Mutating a nanobody against a plant pentatricopeptide repeat protein

The target is a pentatricopeptide repeat-containing protein from flowering plants (Mesangiospermae), possibly a single domain of it: MHIKDEVSWTALVSGYAQFGKANQTIDLFERMLDNDLKPDGVTFIGVLSAYSRAGLVEKGLKYFQSMIKEHVIVLIHDHFTCMIDLLSCAGRLQEAKEFIGRMPFST

The starting nanobody, numbered sequentially rather than by an antibody scheme: EVQLVESGGGLVQAGGSLRLSCAASGRTDGIQYDGWFRQAPGKERTFVARILVGFRFTYYADSVKGRFTISRDNAKNTVYLQMNSLKPEDTAIYYCAAVLSDRGHRPEYYWGQGTQVTVSS

Folding the sequences together gives this model.
């Protein structure tokens, strides 16, 4: 099956992320970008979660920033939660605290 | 609805500075991004600068990086563009933009009327 649209790629990335397949999630995401597909907010939740589980702090920060710079993704509570988890597990607690204090209104 | 009103445009000599302001009113509590775009005569509207509301994450077009600074006063819902070392090629109508989330978590853009900046040589 040849996957050619953002909905199909999002479903696949989200599926691997849901089952804890961090390396496969990351690989699929980077291939999605190589095919000039535009990730949506759901895709980024899965990707940030995968970088968090893999302990790849700098890549997680890079892709968080790309949501803002390149993709203009509407940020929701889950995006911030993923970043807080990533930073906390890496011991970067002041940065995690700043994310907590600046989360958008979620309810 | 969000309404955006730009101010601060004008005529300035090359090398000079201007500060643009954009005041937001209406449904402002949902604004996630503020930004500036510009449109030179006969050209397409192009990106200048963007800021994530509540954070210091700022992004600039390469042509203005190092010369322009975007900032935001969150209490006033006002975004600023400090333009230094202005060049004639910066001459354009400058538009303020705000991005909110729609029901499906997709970006929804709101635009101001624009303010003219003219840089003379």
């Amino acid at each position: 099956m040849h996957i050619k649209d953002e909905v199909s790629w999002t479903a696949l990335v989200s599926g691997y992320a849901q089952f804890g397949k961090a390396n496969q999630t990351i690989d699929l995401f980077e291939r999605m970008l190589d095919n000039d597909l535009k990730p949506d907010g759901v895709t980024f939740i899965g990707v940030l979660s995968a970088y968090s589980r893999a302990g790849l702090v700098e890549k997680g920060l890079k892709y968080f920033q790309s949501m803002i710079k390149e993709h203009v993704i509407v940020l929701i509570h889950d995006h911030f939660t993923c970043m807080i988890d990533l930073l906390s597990c890496a011991g970067r607690l002041q940065e995690a605290k700043e994310f907590i204090g600046r989360m958008p209104f979620s309810t | 609805e969000v309404q955006l009103v730009e101010s601060g445009g004008g005529l300035v000599q090359a090398g000079g500075s201007l500060r643009l302001s954009c005041a937001a009113s209406g449904r402002t509590d949902g604004i996630q991004y503020d930004g500036w775009f510009r449109q030179a005569p006969g050209k397409e509207r192009t990106f200048v600068a963007r800021i994530l509301v509540g954070f210091r994450f700022t992004y600039y077009a390469d042509s203005v990086k190092g010369r322009f600074t975007i900032s935001r006063d969150n209490a006033k819902n006002t975004v600023y563009l400090q333009m230094n070392s202005l060049k004639p090629e910066d001459t354009a109508i400058y538009y303020c933009a705000a991005v909110l989330s729609d029901r499906g978590h997709r970006p929804e853009y709101y635009w101001g009327q624009g303010t003219q900046v003219t840089v003379s040589s």

All structures and effects on binding here are a model's predictions, presumably reasonable guesses, and none is measured.

The first design is R50W+F55Y, both in the binder's CDR2. R50 hydrogen-bonds to the backbone of the target's K69, and F55 rests against its F80, F99 and R102. With these mutations, predicted binding weakens. The model cannot place the variant reliably. Tryptophan may not reproduce arginine's hydrogen bond, and tyrosine brings a hydroxyl into a largely aromatic patch, so either could be responsible. The starting nanobody remains the current lead.

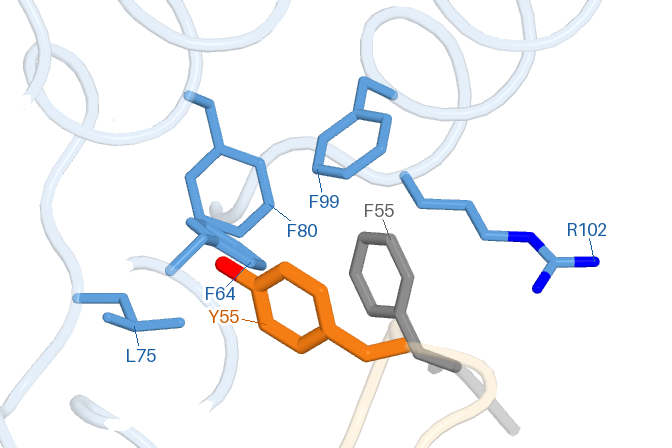
F55Y overlaid on the earlier pose near the target's F80, F99 and R102, with the old side chain gray, the new one orange and target residues blue. The close-ups each come from a single predicted structure, whose polar contacts are dashed; the text follows the consensus of the predictions, so the two can differ.

Next comes Y33R+L52N. In CDR1, Y33 lies against the target's I68 and V72 and hydrogen-bonds to the backbone of I73; in CDR2, L52 touches the target's I68 and L75. Should the binder carry this pair, its predicted affinity will fall sharply. No dependable binding geometry emerges. A charged arginine is probably a poor substitute for a ring on this nonpolar surface, though the pair cannot be separated here.

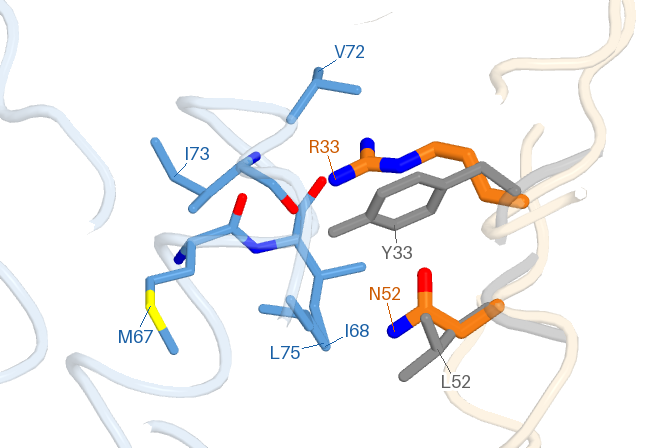
Y33R+L52N overlaid on the earlier pose beside the target's I68, V72, I73 and L75.

In Q32M+Y33N+R56E+R106K, Y33 changes along with Q32, which contacts the target's V74 and L75 and hydrogen-bonds to the L75 backbone. The binder's R56 sits near the like-charged target residue R102, and its R106 grazes V74. Against the current lead, the predicted advantage goes to the lead by a wide margin. The variant's placement is uncertain. Glutamate should relieve the charge repulsion, but disturbing both CDR1 hydrogen bonds plausibly costs more.

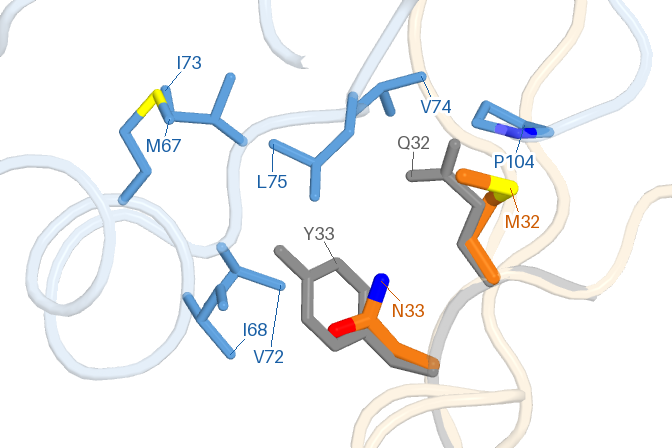
Q32M and Y33N overlaid on the earlier pose near the target's I68, I73, V74 and L75.

Y59R+Y109H replaces two tyrosines: Y59 leans on the target's I68 and K69, while Y109 only brushes V72. The predicted effect on binding is strongly unfavorable. The model finds no convincing complex. Arginine beside the target's K69 would bring two positive charges together, which is one possible explanation.

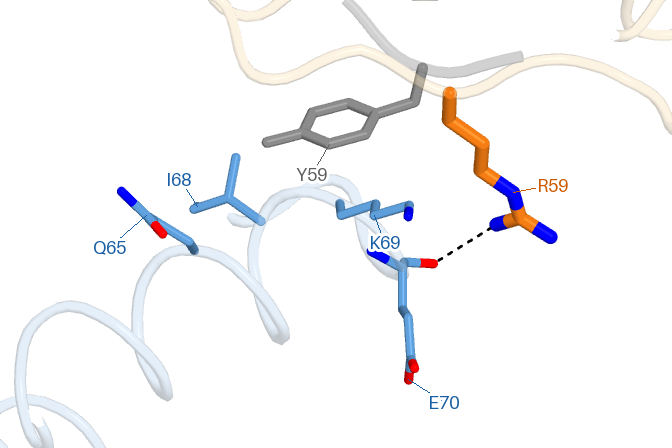
Y59R with the target's Q65, I68, K69 and E70.

Y33H+G54S+Y59L alters the tyrosines on either side of the target's I68, plus G54, which is just within reach of the target's R102. If it goes ahead, the current lead is expected to be much the better binder. How the variant would sit is unresolved. Histidine keeps a ring at 33 but is shorter and more polar, so it may not both cover the surface and reach the backbone.

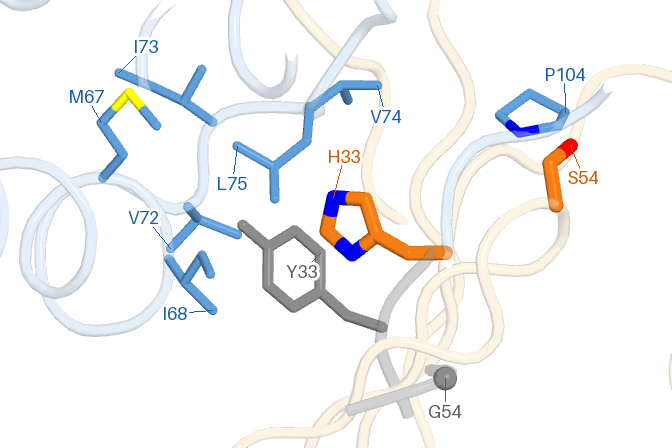
Y33H and G54S with the target's I68, V72, I73 and P104.

The design L52N+S101A+R106K changes the leucine touching the target's I68 and L75, and two CDR3 residues at the target's V74, where S101 makes firm contact and R106 marginal contact. With these mutations, predicted binding improves, and this becomes the current lead. N52 keeps I68 but lets go of L75, A101 stays on V74, and K106 skims the target's D40 and V74. The binder's Y33, R50 and F55 gain contact with I73, V72 and F64 respectively, while its Y59 loses I68. Alanine may suit valine better than serine does, or the interface may simply settle differently. Since L52N is tolerated here, Y33R is the likelier cause of the earlier loss.

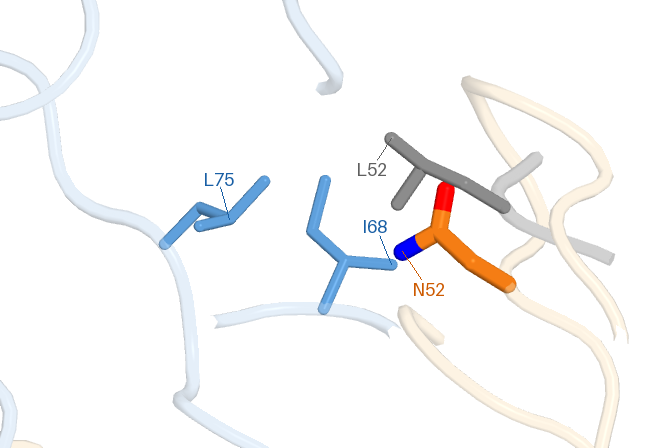
L52N beside the target's I68 and L75.

Now consider Y33H+G54R+F55P. Y33 spans the target's I68, V72 and I73, G54 grazes its R102, and F55 nestles among its F64, I68, F80, F99 and R102. Should the binder carry these mutations, its predicted affinity will drop steeply. The model cannot settle on a complex. Proline removes a well-surrounded ring and constrains the loop, arginine faces another arginine, and Y33 is lost again; any of these might suffice.

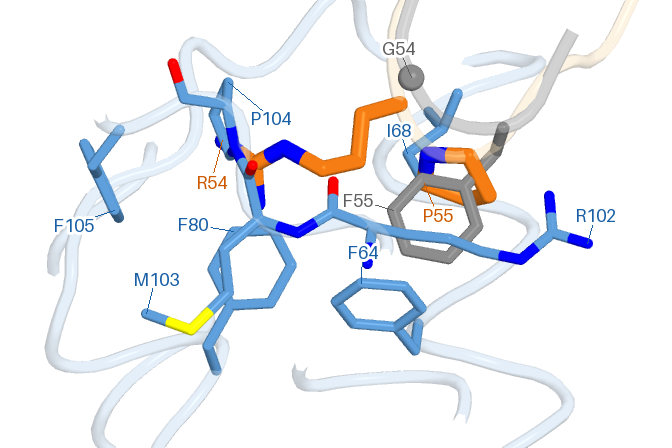
F55P and G54R overlaid on the earlier pose near the target's F64, F80, R102 and P104.

G54I+L100V changes two peripheral residues, G54 at the edge of the target's R102 and L100 at the edge of its V74. Against the current lead, the predicted advantage goes to the variant, which replaces it. I54 fits against the target's F80, R102 and P104, and its backbone hydrogen-bonds to R102, while V100 remains marginal. The contacts suggest that isoleucine fills nonpolar space left empty by glycine, although it is not tested alone.

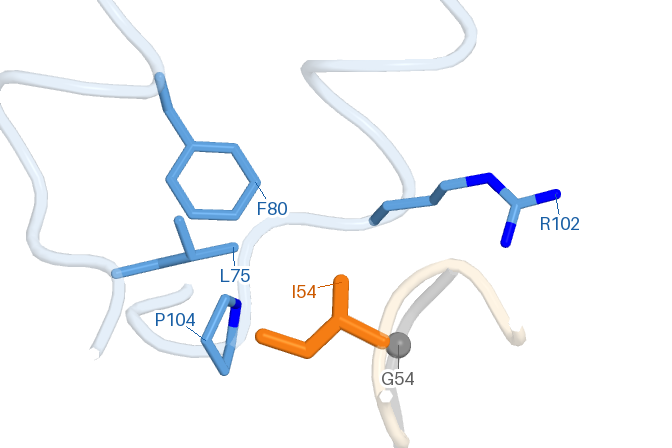
G54I among the target's L75, F80, R102 and P104.

In G30S+D34M+V100I+H105G, the binder's G30 and D34 have no lasting target contact, V100 brushes the target's V74, and H105 rests on its I76. The predicted effect is neutral, so the lead stays. S30 and M34 make no steady contact either, I100 remains marginal, G105 only skims V74 and I76, and the binder's I54 loses F80. Apparently these lost contacts are either minor or offset.

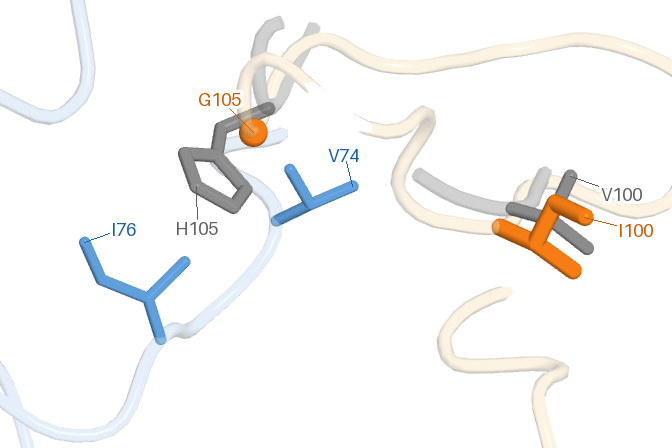
H105G and V100I near the target's V74 and I76.

R56D+V99I+G104D acts at the rim. In the current lead, R56 and G104 have no steady partner, and V99 grazes the target's V74. If it goes ahead, the lead is predicted to be outperformed, so all three mutations are kept. D56 lightly touches the target's R102, I99 brushes V72 and V74, D104 stays clear, and the binder's I54 gains L75. Replacing a positive charge with a negative one near R102 plausibly helps, though no salt bridge is evident.

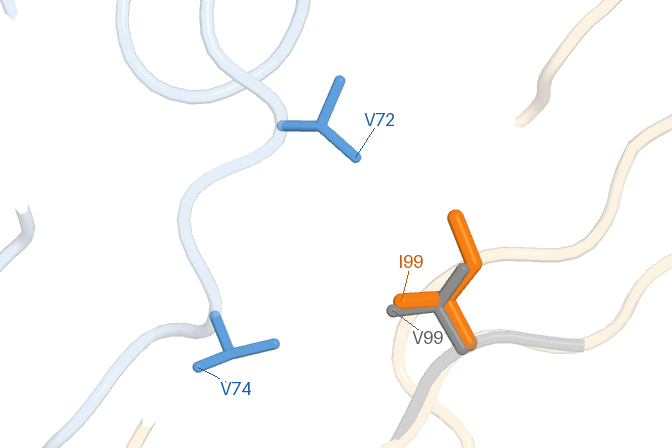
V99I beside the target's V72 and V74.

G30S+H105K pairs a glycine away from the interface with the histidine on the target's I76. With this pair, predicted binding weakens, and the lead is unchanged. Neither S30 nor K105 holds a steady contact. Losing I76 may contribute, but glycine at 105 was tolerated, so the explanation is incomplete.

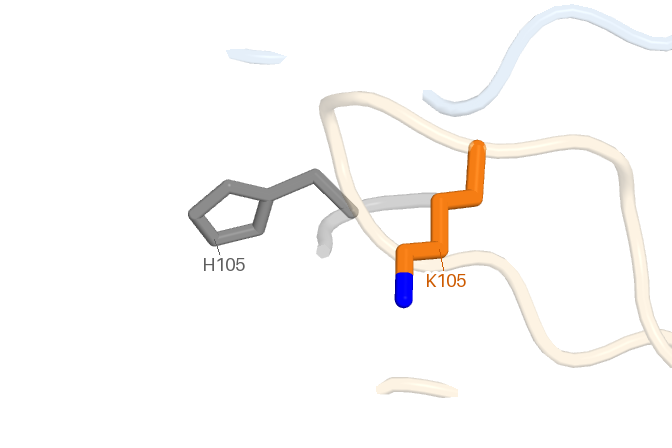
H105K with the old binder overlaid on the new pose and no target residue close enough to draw.

The design R50I+I99T changes R50, which hydrogen-bonds to the target's K69 backbone and contacts V72, and I99, which skims V72 and V74. Should the binder carry both, its predicted affinity will fall substantially. I50 keeps V72 but cannot donate the side-chain hydrogen bond, and T99 retains only a slight touch on V74. The missing bond is the likeliest cause, consistent with the design containing R50W.

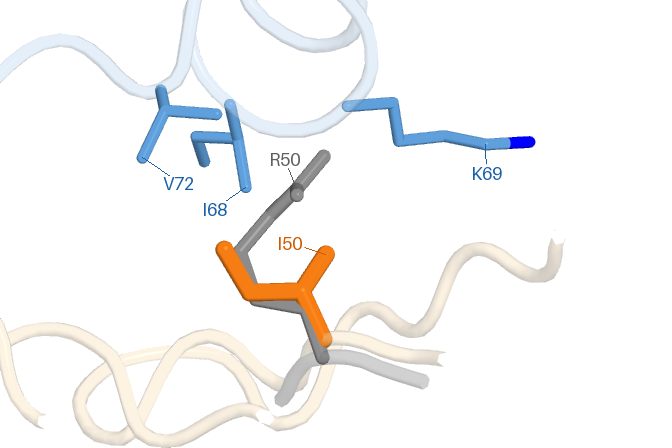
R50I with the target's I68, K69 and V72.

D102G+H105K combines the binder's D102, which has no steady partner, with another replacement of the histidine on the target's I76. Against the current lead, the prediction is roughly a tie, and the lead stays. G102 makes no lasting contact, and this time K105 does lie against I76. The effect of lysine here seems to depend on its context.

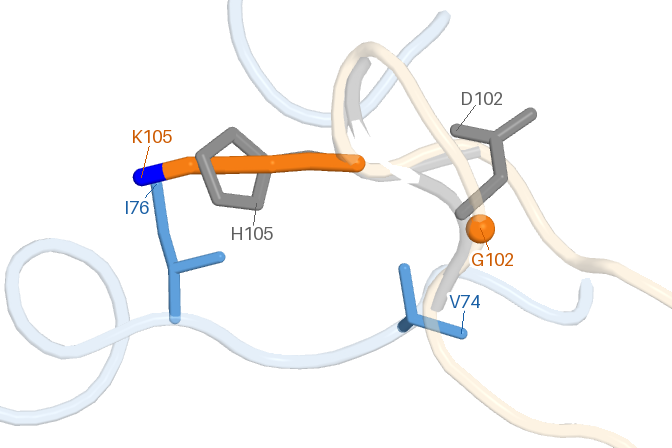
H105K and D102G near the target's V74 and I76.

Q32K+R50L+P107L touches all three CDRs. Q32 and R50 hydrogen-bond to the target's backbone at L75 and K69, and P107 grazes its V72 and V74. The predicted effect is strongly unfavorable. The variant has no trustworthy placement. Leucine cannot make arginine's bond and lysine cannot mimic glutamine's amide, so two anchors are probably lost together.

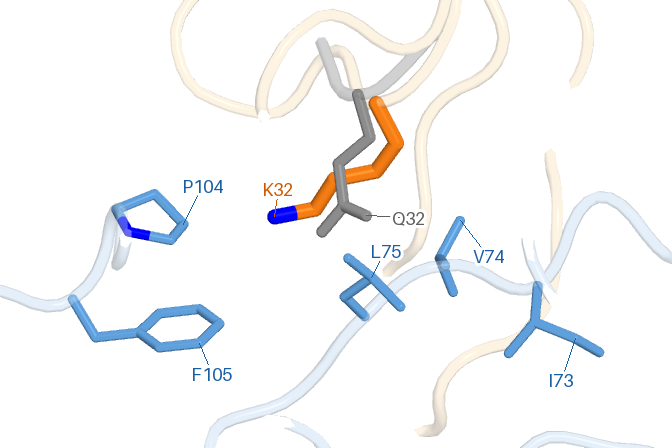
Q32K overlaid on the earlier pose near the target's I73, V74 and L75.

In D34M+Y59S+D102G+E108V, the three acidic residues have no steady target contact, and Y59 by now only brushes the target's K69. If it goes ahead, the current lead is expected to be surpassed, and the variant takes over. S59 hydrogen-bonds to the K69 backbone, the other three stay off the target, and the binder's I54 loses L75. A short hydroxyl side chain may reach that backbone where bulkier residues do not, though removing three charges could also matter.

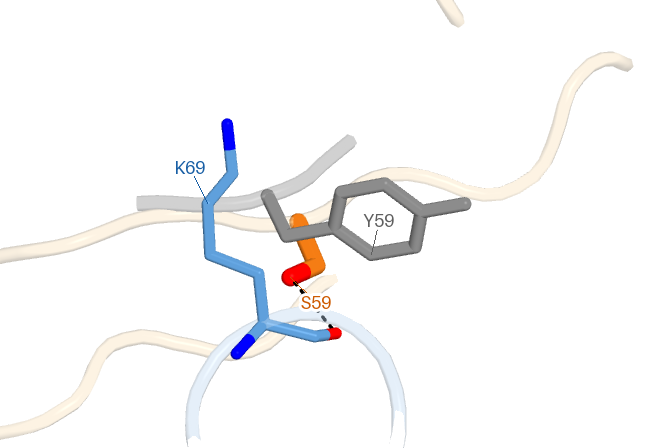
Y59S beside the target's K69.

Y33L+F57S+S59E changes Y33 on the target's I68, V72 and I73, F57 on its Q65, I68 and K69, and S59 with its bond to K69. With these mutations, predicted binding weakens greatly. L33, S57 and E59 make only glancing contacts, the hydrogen bonds from 33 and 59 vanish, and the binder's R50 loses V72. Any attraction between glutamate and the target's K69 apparently cannot repay the loss of two rings and two bonds.

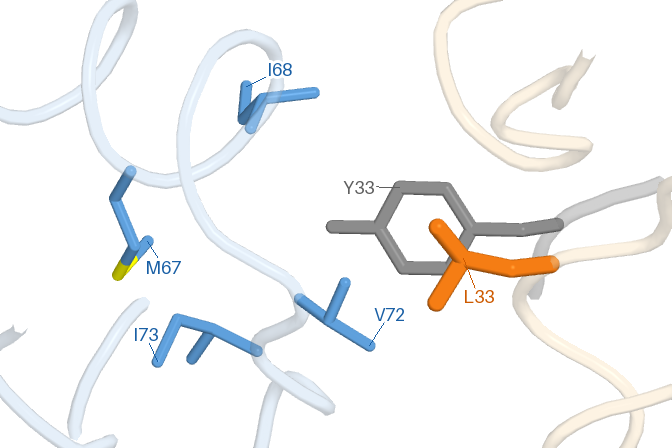
Y33L near the target's M67, I68, V72 and I73.

The best design carries D34M+L52N+G54I+R56D+Y59S+V99I+L100V+S101A+D102G+G104D+R106K+E108V. It has a confidently modelled interface and is predicted to bind far better than the start: EVQLVESGGGLVQAGGSLRLSCAASGRTDGIQYMGWFRQAPGKERTFVARINVIFDFTSYADSVKGRFTISRDNAKNTVYLQMNSLKPEDTAIYYCAAIVAGRDHKPVYYWGQGTQVTVSS

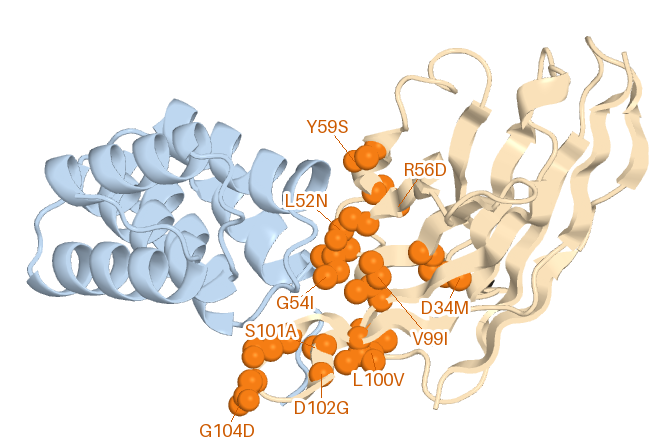
The final complex, with the target pale blue, the binder pale orange and side chains that differ from the start as orange spheres.

For this target, the predictions favor hydrogen bonds to exposed backbone, surrounded by nonpolar contact. The binder's Q32 and Y33 bond to the target's loop at L75 and I73, while R50 and S59 bond to the helix residue K69. Every design replacing Q32, Y33 or R50 fares worse, although always with other mutations present.

The predictions also favor phenylalanine at binder position 55, among the target's F64, F80 and F99, and at 57, against its I68 and K69. Beside these, they favor a branched hydrophobic residue at 54 and an acidic one at 56, near the target's R102. CDR3 appears more forgiving, with A101 and P107 on the target's V74 and an adaptable position 105 on I76. The changes to avoid are those that remove the aromatic rings at 33, 55 or 57, break the backbone hydrogen bonds, or add positive charge next to the target's K69 or R102.